User: The target is a PepSY-like domain-containing protein from Pontibacter sp. 172403-2.

Target sequence: MSVSFTSCQGEDVAPQDVPSVVTNTLMSAFPNATDLDWEKKNGSYEADFDIDTVDYEALLDASGKMLQVKHEITEVQLPETVKNTISQNYKDTRIDDAEMVEKGSDKYYQVELESSGPDQKLVFSADGVVQTDISYWD

Starting minibinder: NLKKALKQLKFMLIKMKIKVKKVIFKIIYVIKRIIDAIKDIKKNGSENDKRRLKDLISKLIKLIQKLIRVIKRHIKLIKQFLKEQIKKHKKQQ

Folding the sequences together gives this model.
Amino acid sequence: MSVSFTSCQGEDVAPQDVPSVVTNTLMSAFPNATDLDWEKKNGSYEADFDIDTVDYEALLDASGKMLQVKHEITEVQLPETVKNTISQNYKDTRIDDAEMVEKGSDKYYQVELESSGPDQKLVFSADGVVQTDISYWD
Amino acid sequence: NLKKALKQLKFMLIKMKIKVKKVIFKIIYVIKRIIDAIKDIKKNGSENDKRRLKDLISKLIKLIQKLIRVIKRHIKLIKQFLKEQIKKHKKQQ
């Protein structure tokens, strides 16, 4: 197994090199964004920012289309359906990380579970159903 | 004025400190899990323990990469702020 710094993260991009349509779309959707920082990732643009101390990320294509947005959440903020699935189907795990992801009109919940084996990265629907067709957004 | 700029800079440094500490806490916890995994391998040598160790090392590398990203992000924001303050001072002269 090889680990590469360049393959594990996006490429830094100067603010002036972000297309104005991309910046304008983000600021229109999140006018209260603070500490905004951009990286370029596979021809798309990934924004890191804060809303009221909560860590947000957004992915936009070069035309300024908002592809997906996520923010950190606590375990308490997970839907009960998701927590029930974890307790029933992923016994002896601890929730290490949780995020809410919006993709269009759809909501998903990304959870990283700590176990005695390898940690698991799972995507849940709001109904608590594990999604196998949706990639975990790192 | 200068007093407001210094107050904002202090706020930016405190925010950076908080976010850096959050990642460092996660790193320390993973290091503890790695130490425990090494102890378990010495005791039993199970294949499950070896797979867990490999996963934990990968997780540690990702957390170090995240720490670097957090530091880079906040340094960029501070540099941008300082450049703006210098530009404002020159314009007002």

Reply: All the structures and binding effects described here are computed predictions, not laboratory measurements.

User: In the binder's second helix, D55 rests against target P118. Does D to S at position 55 reduce binding?

Reply: No, it is predicted to increase it, and this variant becomes the best design so far. S55 still meets P118. Binder N48 gains a hydrogen bond to the backbone of target S116, binder R52 contacts target G117, and binder K62 forms a salt bridge with target D138. A side chain that is both small and uncharged probably suits this loop, which carries the acidic D119.

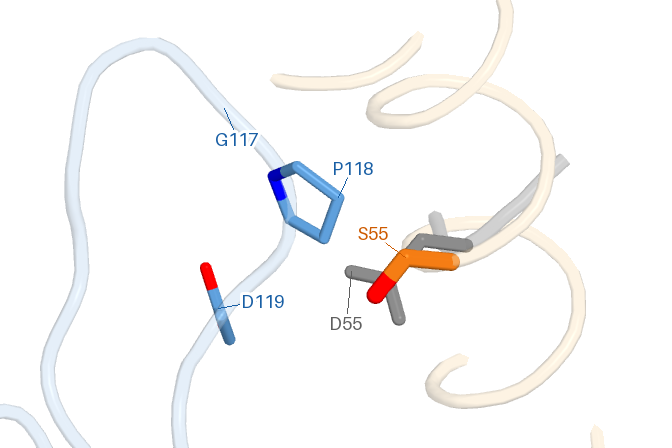
D to S at position 55 near target G117, P118 and D119, with the old side chain gray, the new one orange and target residues blue. Dashes in these pictures mark polar contacts in a single prediction; a bond that most other predictions lack is treated as absent in the text.

User: R33, in the binder's first helix, lies against target E114 and forms salt bridges with it and D119. Would R to Y at position 33 hurt how the binder sticks?

Reply: Yes, it's predicted to hurt badly, and no reliable bound structure emerges. Tyrosine has no positive charge to offer those carboxylates, which likely explains the loss. R33 stays.

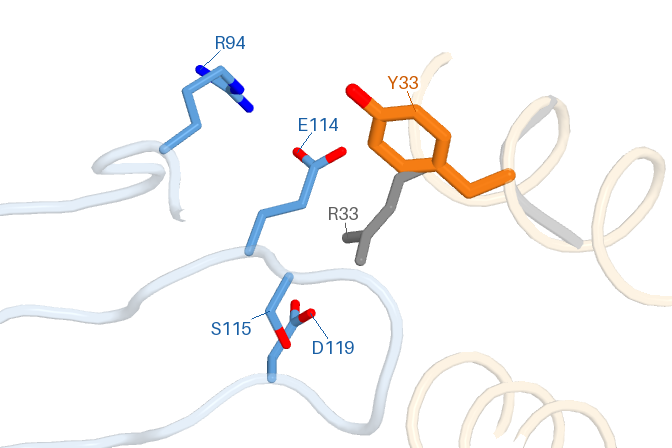
R to Y at position 33, overlaid on the earlier pose beside target R94, E114 and D119.

User: Binder I68, in the second helix, has no stable contact with the target. Say we make I to V at position 68. Gain, loss, or no real change?

Reply: No real change is predicted, so I68 is kept. Valine makes no lasting contact either, though binder K15 now leans on target D35. Trimming a hydrophobic side chain that doesn't engage the target seems to matter little.

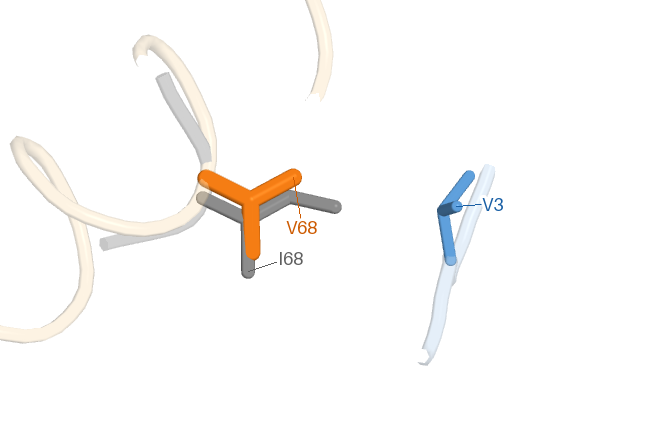
I to V at position 68, with target V3.

User: On the second helix, binder R52 hydrogen-bonds to the backbone of target S116 and lies against S116 and G117, while binder Q65 grazes target F5. How would you describe the impact of R to Q at position 52 with Q to H at position 65?

Reply: Strongly negative, by the prediction, so neither is kept. Q52 hydrogen-bonds to the target backbone at S116 and G117 and touches G117 and P118, while H65 meets target F5 and Q9. Binder K62 and R69 settle against target D138 and E39 respectively, but binder N48 loses its hydrogen bond. These contacts don't readily explain so large a drop; losing a positive charge against an acidic target may contribute.

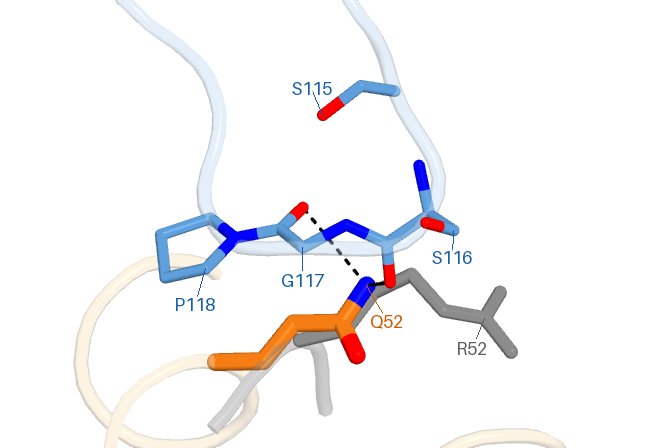
R to Q at position 52, beside target S115 to P118.

User: Binder K76, late in the second helix, touches target D12, forms salt bridges with D12 and D37, and hydrogen-bonds to the V13 backbone. I'm worried E in its place, K to E at position 76, might wreck binding. Should I be?

Reply: Yes, binding is predicted to worsen sharply, and the variant is dropped. E76 holds no steady contact, probably because the acidic patch repels it. Binder K19 loses its salt bridge to target D55, and binder R73 loses contacts with target D35 and D48. New links from binder K15 to target T34, and from binder R69 to target D37 and E39, don't compensate.

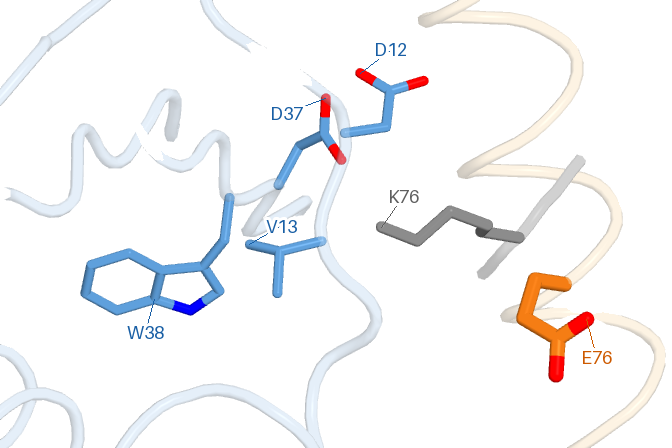
K to E at position 76, with target D12, V13, D37 and W38.

User: Take binder R52 again, on target S116 and G117, and binder Q65, brushing target F5. Does R to Y at position 52 with Q to H at position 65 reduce binding?

Reply: Yes, predicted binding falls steeply, and the binder can't be placed with confidence. Both variants containing H65 also remove R52, so the blame can't be assigned to either position. R52 and Q65 remain.

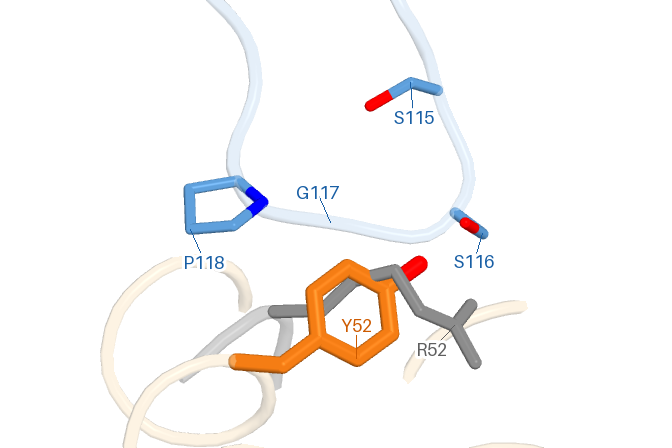
R to Y at position 52, beside target S115 to P118.

User: Midway along the second helix, binder K59 forms salt bridges with target D96, E112 and D119. Binder K62 pairs with target D138 but sits near the target's positive K121. Would K to R at position 59 with K to N at position 62 hurt?

Reply: Yes, it's predicted to hurt a great deal, leaving no trustworthy pose, so both lysines stay. Arginine's broader tip may fit the acidic cluster poorly, and asparagine can't form the salt bridge to D138. Either could be responsible.

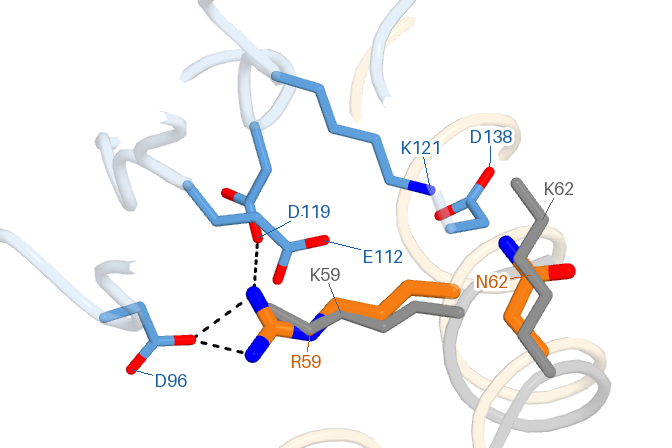
K to R at position 59 and K to N at position 62, with target D96, E112, D119, K121 and D138.

User: Binder R73, in the second helix, hydrogen-bonds to the backbone of target D35, lies across D37 and D48, and forms a salt bridge with D50. Say we make R to E at position 73. Gain, loss, or no real change?

Reply: A large predicted loss, with no convincing complex, so R73 is retained. Glutamate puts a negative charge among aspartates, likely turning attraction into repulsion.

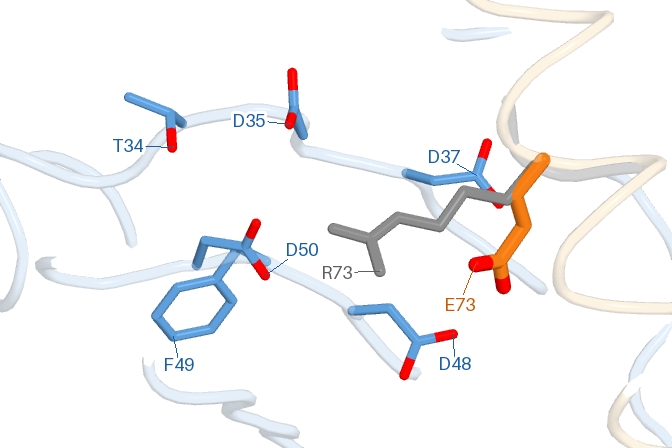
R to E at position 73, overlaid on the earlier pose near target D35, D37, D48 and D50.

User: Binder Q65 only skims target F5, and binder L77, further along that helix, rests on target D35. What is the impact of Q to A at position 65 with L to K at position 77?

Reply: Very negative, most likely: the prediction finds no dependable binding mode, and neither substitution is kept. Lysine beside an aspartate might look attractive, so charge alone doesn't explain this. Lost leucine packing could matter, but so could the shorter side chain at 65.

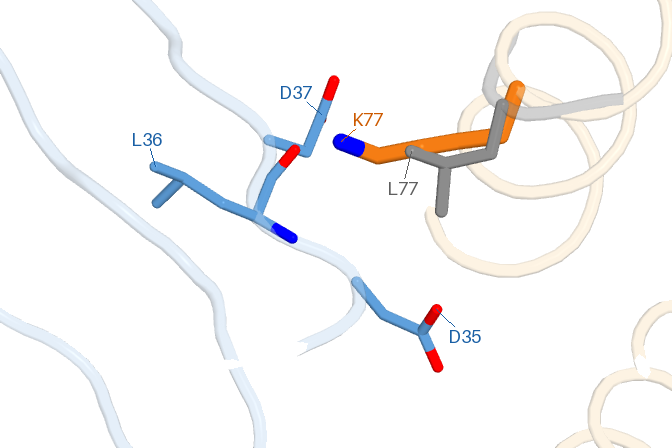
L to K at position 77, overlaid on the earlier pose beside target D35, L36 and D37.

User: Binder S55 sits against target P118. Should I worry about S to N at position 55?

Reply: Yes, binding is predicted to become much worse, and the binder's placement turns uncertain. Serine stays. Asparagine is neutral but about as large as the original aspartate, which suggests that removing the charge isn't enough and small size matters here.

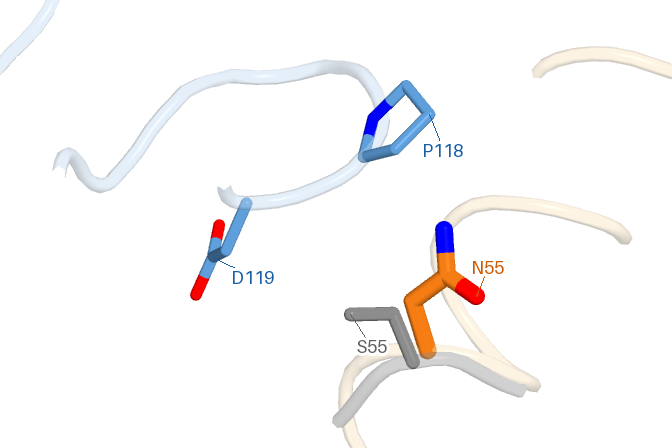
S to N at position 55, with target P118 and D119.

User: Binder K59 pairs with target D96, E112 and D119, and binder L77 touches target D35. Does K to R at position 59 with L to I at position 77 reduce binding?

Reply: Yes, it is expected to reduce it greatly, with no credible docked structure, so the variant is set aside. Charge and hydrophobicity are preserved, which points to side-chain shape. R59 appears in both this and an earlier poor variant, but in neither is it alone.

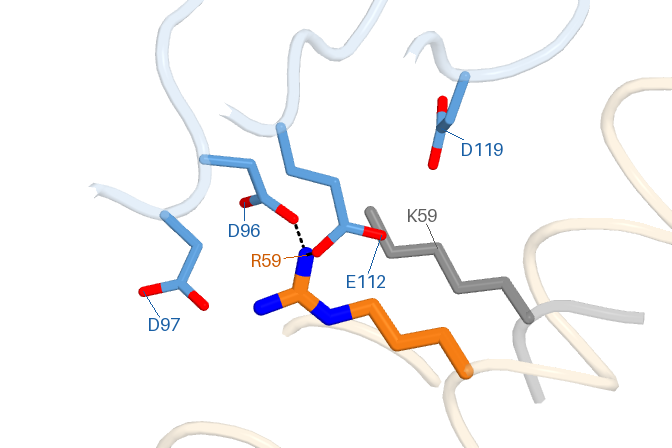
K to R at position 59, with target D96, D97, E112 and D119.

User: Binder R33 pairs with target E114 and D119, and binder N48, early in the second helix, hydrogen-bonds to the backbone of target S116. Would R to K at position 33 with N to Q at position 48 hurt?

Reply: Yes, it's predicted to hurt severely, and no clear pose forms. Neither is carried forward. Lysine may not span the carboxylates as arginine does, or the longer glutamine may misplace the hydrogen bond.

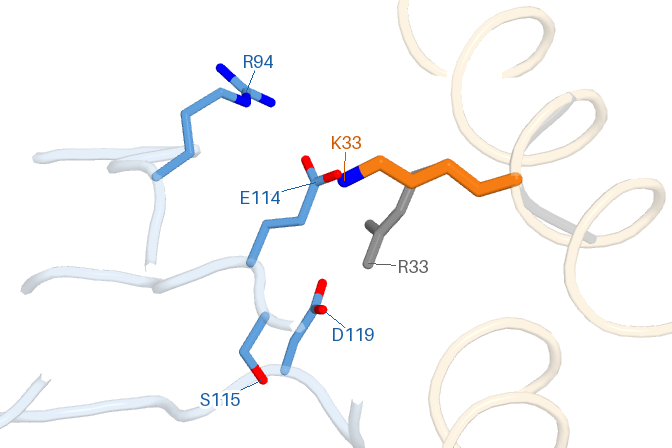
R to K at position 33, overlaid on the earlier pose near target R94, E114 and D119.

User: Binder K76 engages target D12, D37 and the V13 backbone. Say we make K to R at position 76. Gain, loss, or no real change?

Reply: A predicted gain, and R76 joins S55 in the best design so far. Arginine gives up the V13 hydrogen bond but keeps the salt bridges to D12 and D37 and adds another to target E39. Its long reach and broad charged group probably cover more of this acidic patch.

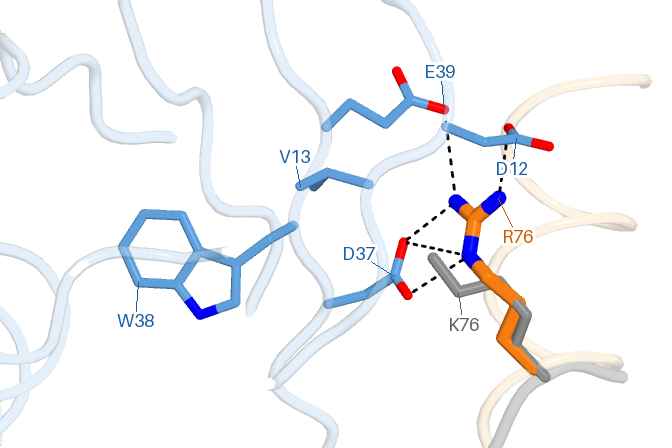
K to R at position 76, with target D12, V13, D37 and E39.

User: With binder R76 now bridging target D12, D37 and E39, how would you describe the impact of R to Y at position 76?

Reply: Strongly negative in the prediction, so R76 stays. Tyrosine finds no stable partner and the binder shifts. Binder R69 loses a salt bridge to target E57, and binder R73 loses contacts with target D35 and D48. As with glutamate, the likely problem is the missing positive charge.

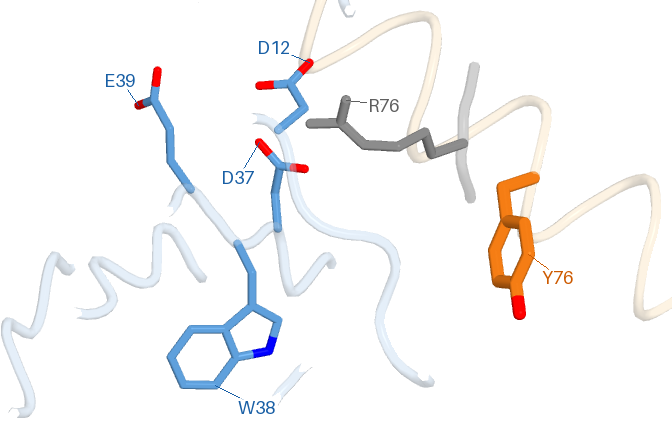
R to Y at position 76, with target D12, D37, W38 and E39.

User: Binder R73 still contacts target D35, D37, D48 and D50. With R76 in place, should I worry about R to E at position 73?

Reply: Yes, predicted binding is again far worse, with no well-defined complex. The nearby arginine apparently can't offset a charge reversal facing these aspartates, and R73 stays.

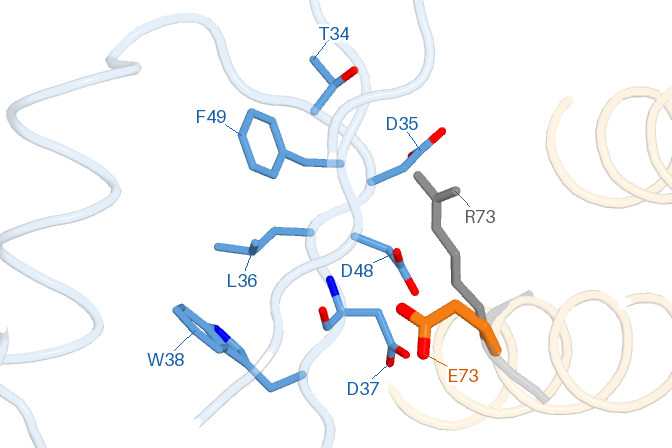
R to E at position 73, overlaid on the earlier pose beside target D35, D37 and D48.

User: Binder K39, in the first helix, and H74, in the second, make no consistent target contact. Does K to I at position 39 with H to Y at position 74 reduce binding?

Reply: No, it is predicted to increase it, and both enter the best design so far. Y74 lies against target D35 and hydrogen-bonds to it, while I39 makes no steady contact. Tyrosine's longer reach and hydroxyl offer a plausible explanation, but I39 may also contribute, perhaps through the binder's own fold.

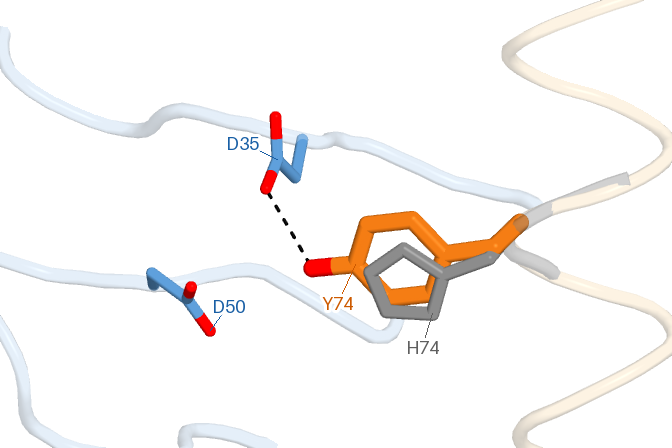
H to Y at position 74, with target D35 and D50.

User: Which design is best overall?

Reply: The one carrying I39, S55, Y74 and R76. It is predicted to bind far better than the start, with a confidently modelled interface.

Its sequence: NLKKALKQLKFMLIKMKIKVKKVIFKIIYVIKRIIDAIIDIKKNGSENDKRRLKSLISKLIKLIQKLIRVIKRYIRLIKQFLKEQIKKHKKQQ

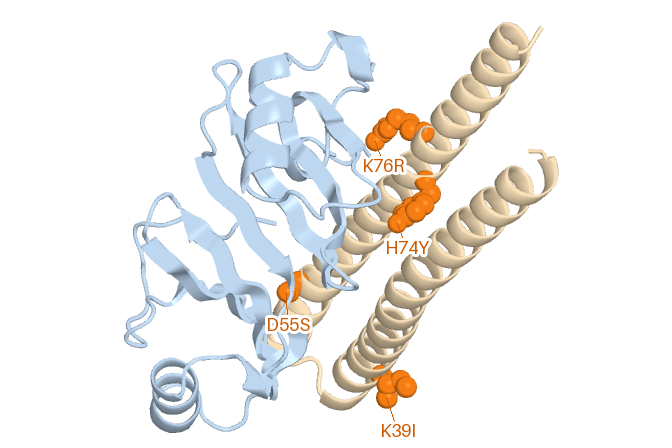
The whole final complex, with the target pale blue, the binder pale orange and side chains that differ from the start as orange spheres.

User: What does this target want from a binder?

Reply: The predictions favor positive side chains matched to its acidic surface. On the binder, that means arginine at 33 for target E114 and D119, lysine at 59 for target D96, E112 and D119, arginine at 73 for the aspartates around target D50, and arginine at 76 for target D12, D37 and E39. Binder K15, K19, K22, K62, R69 and K72 add further salt bridges.

Against the target's S116 to P118 loop, they favor a small serine at binder position 55, with N48 and R52 hydrogen-bonding to the loop's backbone. Binder Y74 and L77 cover target D35. The preferences at 48, 52, 59, 62, 74 and 77 are less certain because they rest on paired substitutions.

The predictions argue against glutamate at 73 or 76, tyrosine at 33 or 76, and aspartate or asparagine at 55. Even substitutions that preserve charge need caution, since reach and shape appear to matter too.